# Mutating a nanobody against a bacterial nucleotidyl transferase domain

The target is a bacterial polymerase nucleotidyl transferase domain-containing protein: MLTPEERTSLDLIRAELEALLAPRRPRLILFGSKARNEETPDSDTDVAIIVPGLDRTLRQKIIEIIVRIEVERVTPLSTLILDAEEFERLKRRERRLALDIEREGIPL

The starting binder is a nanobody (VHH): EVQLVESGGGLVQPGRSLTLSCAASGFTFKMAIFGWYRQAPGKQRELVAAIKYENTLLADSVKGRFTISRDNAKNSIYLQMNSLRPEDTALYYCAAVRSHYYELYWGQGTQVTVSS

The site has two main parts. A target helix presents Ile63, Val67 and Val71 among the acidic Glu64 and Glu70, and meets the nanobody's CDR1, CDR2 and framework. CDR3 covers two target loops, one carrying Val74 and Pro76, the other Asp42, Ser43 and Asp44, and also reaches target Glu6. Residues are numbered sequentially along each chain, without an antibody scheme.

Every structure and effect here is a model's prediction, untested in the lab. Each candidate adds one mutation to the template, the best design so far.

## Glu103Phe

Glu103, in CDR3, only grazes target Val74. Should Glu103Phe be considered a gain-of-binding variant?

No, it is predicted to lose binding. The phenylalanine makes the same marginal contact, so the contacts do not explain the loss.

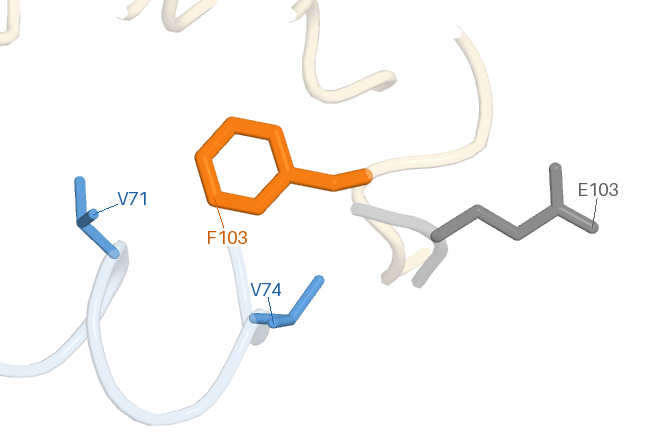
Glu103Phe, with the old side chain in gray, the new one in orange, and target Val71 and Val74 in blue. In every panel, a dashed line is a polar contact in that particular model; a bond that most other predictions lack is treated as absent in the text.

## Tyr102Phe

Tyr102, in CDR3, hydrogen-bonds to target Glu6 and rests against Glu6, Thr75 and Pro76. What is the call on Tyr102Phe: keep, cut or indifferent?

Indifferent; predicted binding is flat, and the template stays. The ring lies against target Thr3, Glu6 and Thr75 without the hydrogen bond, suggesting that the hydroxyl is dispensable.

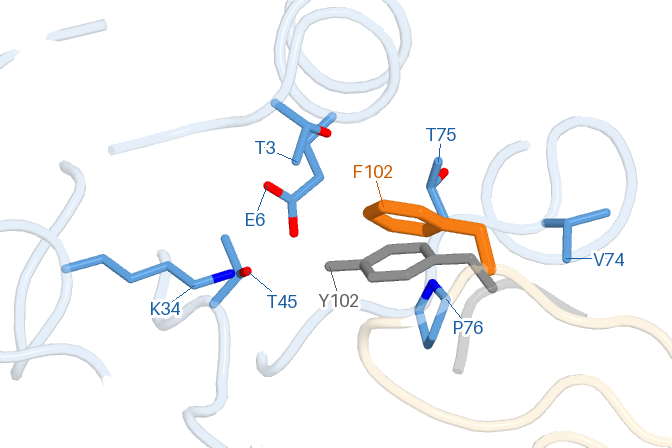
Tyr102Phe beside target Thr3, Glu6, Thr75 and Pro76.

## Tyr102Leu

Leucine removes the aromatic ring as well as the hydroxyl that meets target Glu6. Would Tyr102Leu disrupt binding?

Yes, modelled binding weakens. Leucine touches target Thr75 and Pro76 but loses Glu6. Phenylalanine keeps that contact, so reaching Glu6 may be what matters.

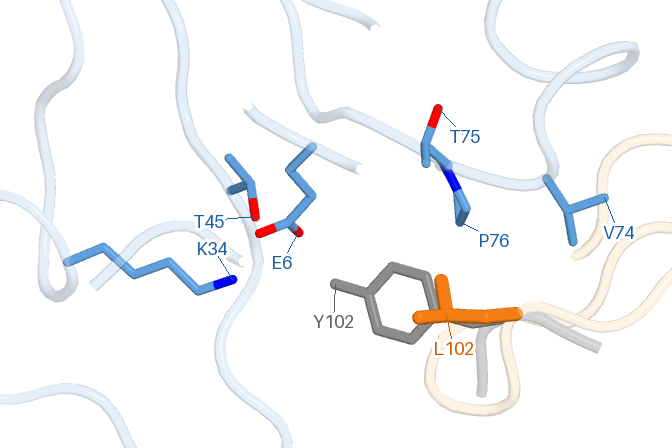
Tyr102Leu with target Glu6, Thr75 and Pro76.

## His100Arg

His100, in CDR3, nestles against target Asp42, Ser43 and Asp44, hydrogen-bonding to Asp44 and the backbone of the other two. How does His100Arg affect binding?

Negatively, the model predicts. Arginine merely brushes target Pro41, and binder Ile33 loses contact with target Val71. Its charge suits an acidic loop, but it is probably too long to fit as histidine does.

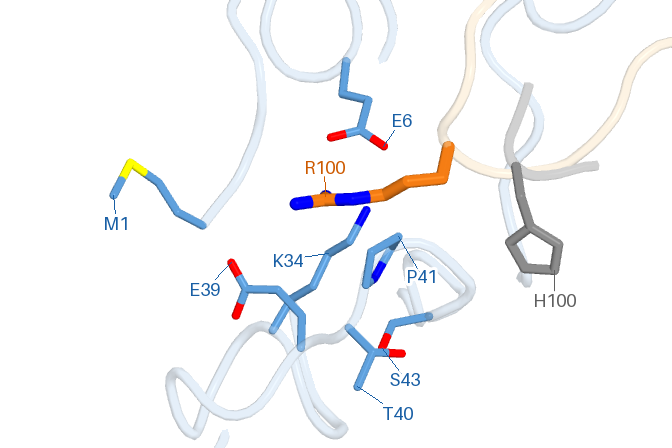
His100Arg near target Glu39, Thr40, Pro41 and Ser43.

## Tyr102Lys

A flexible, positive side chain replaces the tyrosine lying against target Glu6, Thr75 and Pro76. Is Tyr102Lys a gain-of-binding variant?

Yes, it gains predicted binding and becomes the template. Lysine contacts target Glu6 and Pro76 and forms a salt bridge with Glu6. That pairing apparently outweighs repulsion from nearby target Lys34.

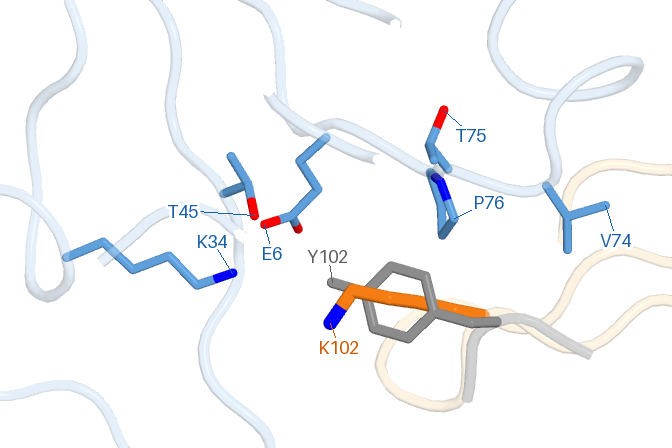
Tyr102Lys among target Glu6, Lys34 and Pro76.

## Asn55Ile

Asn55, in CDR2, leans on target Ile63. Is Asn55Ile one to keep, one to cut, or neither?

Cut; computed binding worsens. Isoleucine meets the same Ile63 and finds no new partner, while binder Tyr37 loses contact with target Val71, which may contribute.

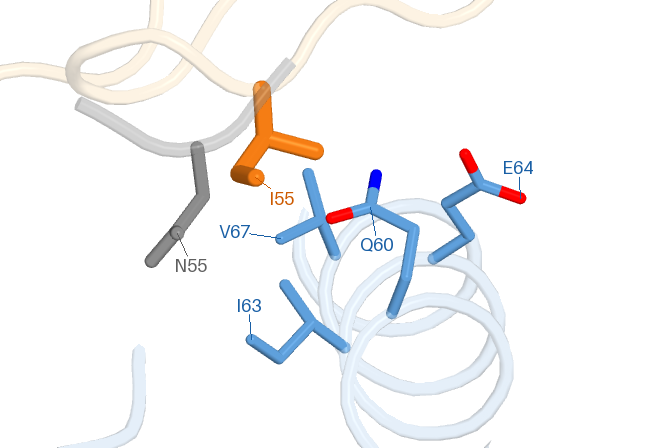
Asn55Ile with target Gln60, Ile63, Glu64 and Val67.

## Tyr53Gly

Tyr53, in CDR2, has no lasting contact with the target. Would Tyr53Gly disrupt binding?

No, binding looks undisturbed in the model, and the template is unchanged. Glycine makes no stable contact either. Binder Lys102 stops packing against target Glu6, at no evident cost.

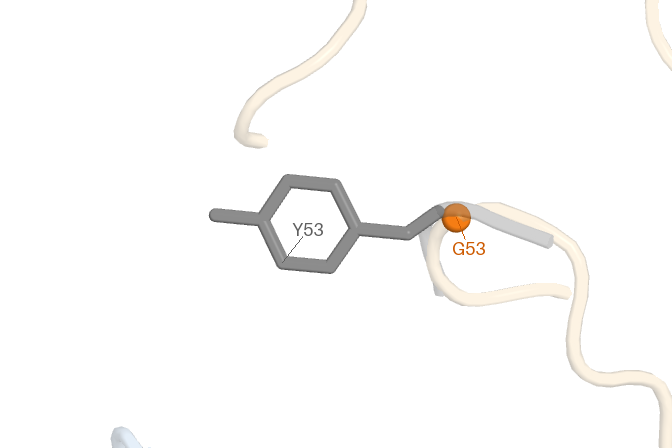
Tyr53Gly, with no target residue close enough to draw.

## His100Gly

In the current template, His100 hydrogen-bonds to the backbone of target Asp42 and sits against Asp42 and Asp44. What is the impact of His100Gly?

Negative, by prediction. Glycine only skims target Pro41, Asp42 and Pro76, and a new hydrogen bond from binder Ser99 to target Asp44 does not compensate. With arginine also losing ground, histidine's particular fit seems important.

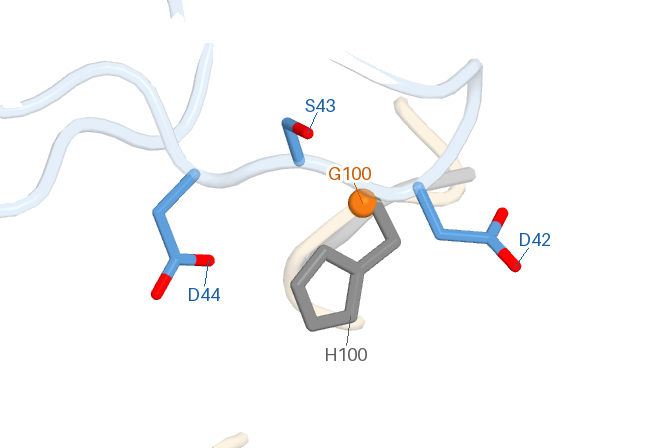
His100Gly beside target Asp42, Ser43 and Asp44.

## Ser99Lys

Ser99, in CDR3, makes only glancing contact with target Asp44 and Pro76. Should Ser99Lys count as a gain-of-binding variant?

Yes, predicted binding improves, and the mutation joins Tyr102Lys in the template. The longer, positive side chain forms a salt bridge with target Asp44, the likely source of the gain, although binder Lys102 no longer packs against target Glu6.

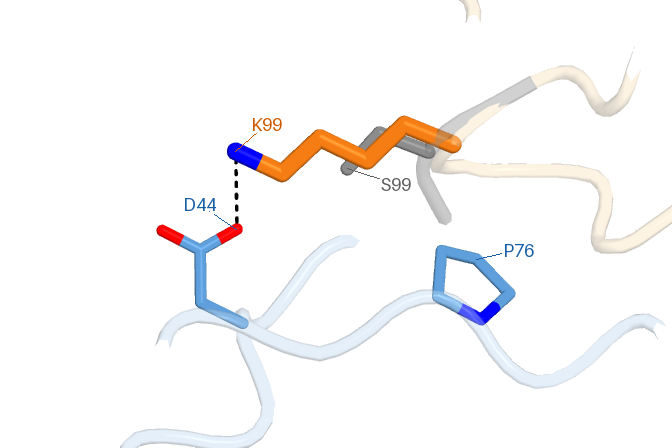
Ser99Lys with target Asp44 and Pro76.

## Leu104Lys

Leu104, in CDR3, rests on target Val74. Keep, cut or indifferent for Leu104Lys?

Keep; modelled binding improves, making this candidate the template. Lysine retains the Val74 contact and forms no salt bridge. Elsewhere, binder Leu47 meets target Glu72, binder Val97 meets target Val71, and binder His100 hydrogen-bonds to the backbone of target Pro41. The benefit may come from this closer seating, or from positive charge near an acidic surface.

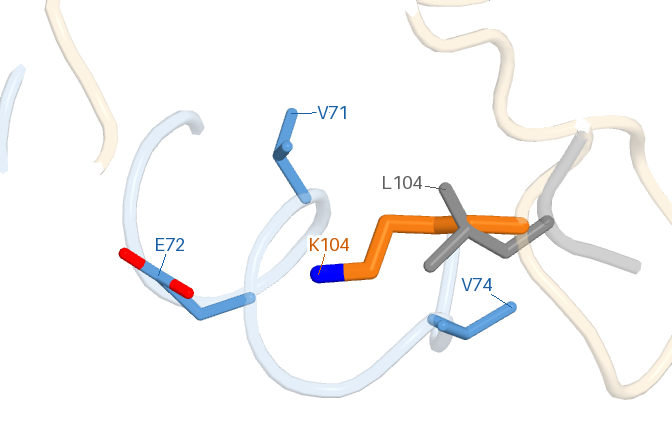
Leu104Lys near target Val71, Glu72 and Val74.

## Ile33Lys

Ile33, in CDR1, tucks against target Glu70, Val71 and Pro76. Would Ile33Lys disrupt binding?

Yes, predicted binding falls sharply. Lysine keeps Glu70 and Val71 but loses Pro76. Binder Tyr37, Lys52 and Val97 also let go of target Val71, Val67 and Pro76, respectively. A charge in this largely nonpolar center probably unsettles the surrounding packing.

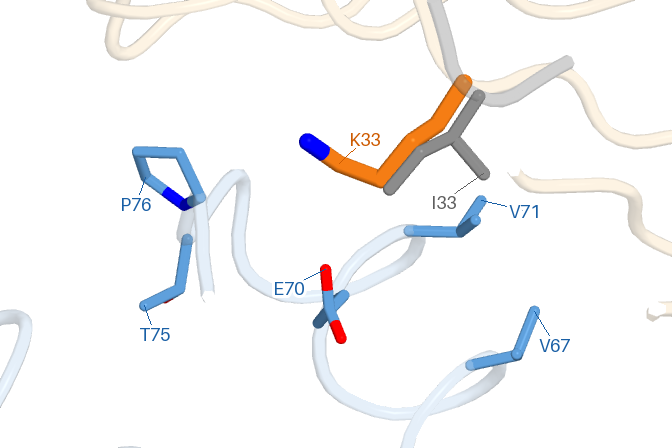
Ile33Lys among target Val67, Glu70, Val71 and Pro76.

## Glu103Lys

This mutation reverses the charge of Glu103, which just brushes target Val74. How would you describe its impact on binding?

Negligible, the model suggests, so the template keeps glutamate. Lysine also just brushes Val74 and finds no acidic partner. Extra positive charge alone does not seem to be enough.

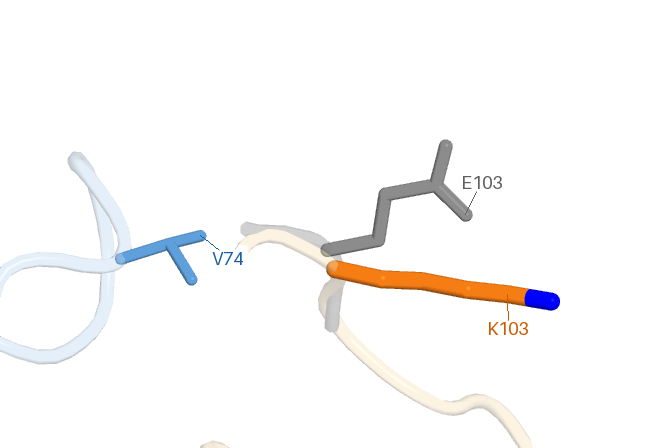
Glu103Lys beside target Val74.

## Asn55Asp

Aspartate adds a negative charge while preserving the shape of Asn55, which touches target Ile63. Is Asn55Asp a gain-of-binding variant?

No, it is computed to be neutral and is not carried forward. The Ile63 contact persists. Given the isoleucine result, a small polar side chain seems to suit this position.

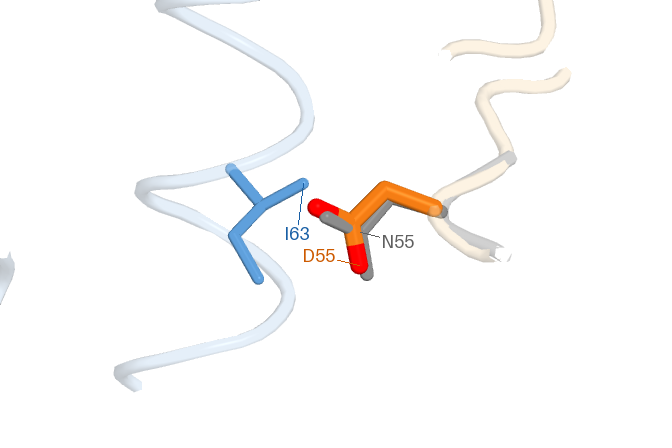
Asn55Asp next to target Ile63.

## Lys52Arg

Lys52, in CDR2, lies along target Val67 and Glu70, forms a salt bridge with Glu70 and hydrogen-bonds to the backbone of target Leu77. What is the call on Lys52Arg?

Cut; predicted binding is far worse. Arginine preserves the salt bridge and hydrogen bond but loses the packing against Val67 and Glu70. Lysine's slender chain probably fits where a broad guanidinium group cannot settle as closely.

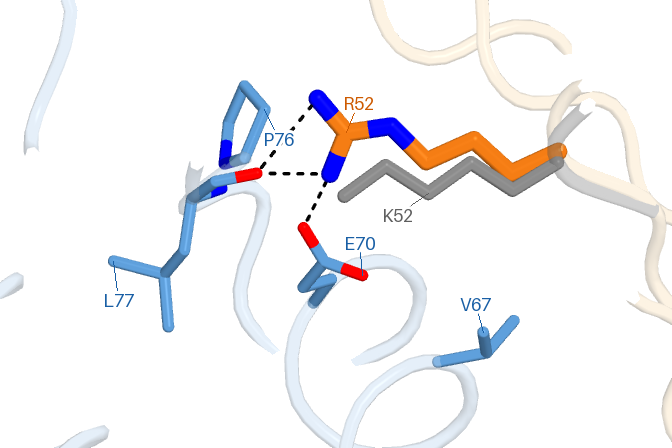
Lys52Arg with target Val67, Glu70, Pro76 and Leu77.

## Ile33Phe

A larger hydrophobic residue replaces the isoleucine that touches target Glu70, Val71 and Pro76. Would Ile33Phe disrupt binding?

Yes, modelled binding drops, though less than with lysine. The ring keeps only Pro76. Binder Tyr37 gains contact with target Glu72, and the hydrogen bond to target Asp42's backbone passes from binder His100 to Lys99. The position seems to need a compact shape as well as hydrophobicity.

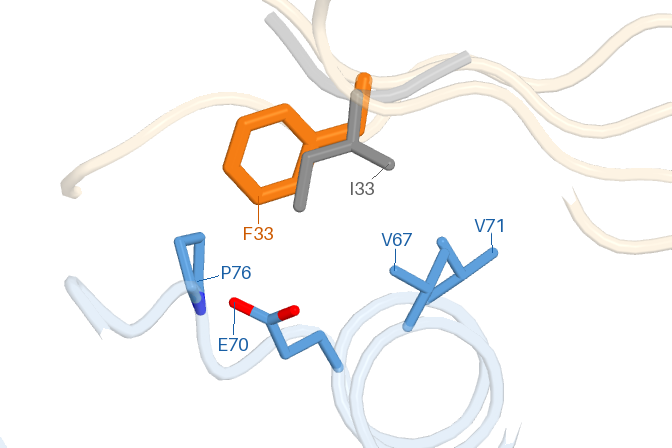
Ile33Phe facing target Val67, Glu70, Val71 and Pro76.

## Glu54Ser

Glu54, in CDR2, makes no consistent contact with the target. What impact does Glu54Ser have?

A negligible one is predicted, and the template stands. Serine does not engage the target either, which probably explains why losing the charge matters little.

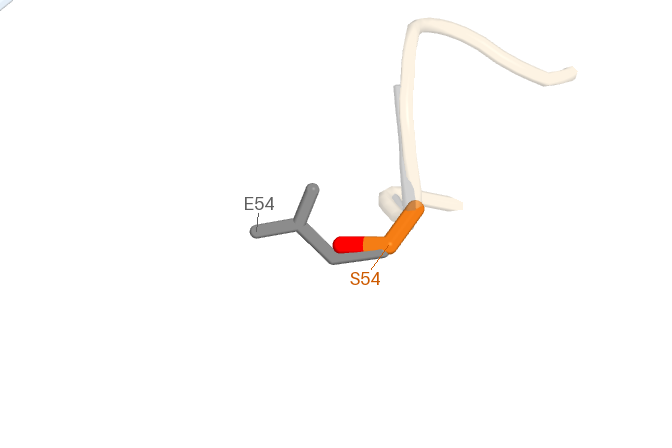
Glu54Ser, with no target residue near enough to show.

## Val97Tyr

Val97, in CDR3, sits against target Val71, Val74 and Pro76. Should Val97Tyr be considered a gain-of-binding variant?

No, it suffers a large predicted loss. Tyrosine touches the same residues, but binder Ile33 loses target Glu70 and Val71, and binder Leu47 loses target Glu72. The bulky ring may prop the two surfaces apart.

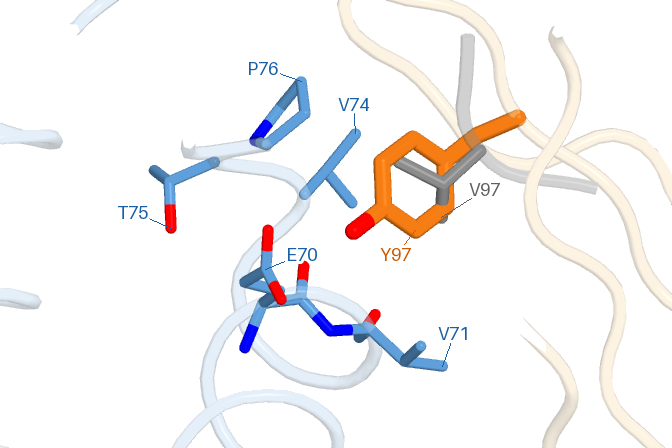
Val97Tyr among target Glu70, Val71, Val74 and Pro76.

## What this target wants from a binder

The best design carries Ser99Lys + Tyr102Lys + Leu104Lys: EVQLVESGGGLVQPGRSLTLSCAASGFTFKMAIFGWYRQAPGKQRELVAAIKYENTLLADSVKGRFTISRDNAKNSIYLQMNSLRPEDTALYYCAAVRKHYKEKYWGQGTQVTVSS

It is predicted to bind far better than the starting nanobody, and its interface is modelled with confidence.

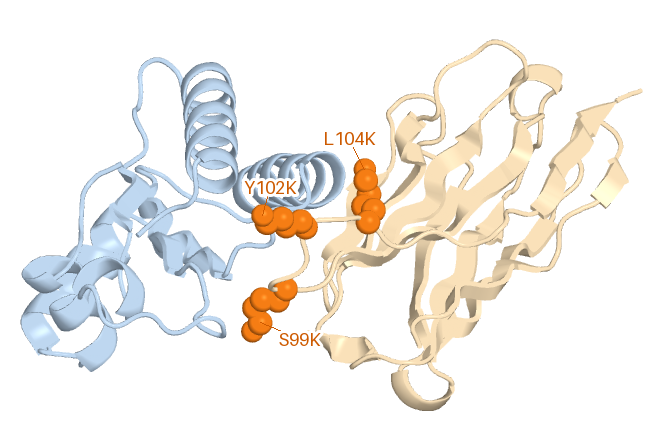
The whole final complex, with the target in pale blue, the binder in pale orange and the mutated side chains as orange spheres.

The predictions favor compact hydrophobic side chains at binder positions 33 and 97, over target Val71 and Pro76. They favor lysine at 52, which both packs against the helix and pairs with target Glu70, and histidine at 100, which hydrogen-bonds to the acidic loop's backbone. Binder Tyr37, Leu47, Thr56, Leu57 and Lys63 also contact the helix, but no candidate tests them.

Around that center, the predictions favor lysines at particular CDR3 positions. Lys99 pairs with target Asp44, and Lys104 lies against target Val74. Lys102 pairs with target Glu6 when introduced, but is not among the final design's steady contacts, so its lasting role is less certain.

The models argue against charge at binder position 33, aromatic bulk at 33 or 97, arginine at 52, and arginine or glycine at 100. The hydrophobic swaps Asn55Ile, Tyr102Leu and Glu103Phe also cost predicted binding, while trimming positions 53 and 54 changes little. On this acidic surface, positive charge is expected to help only where the side chain also fits.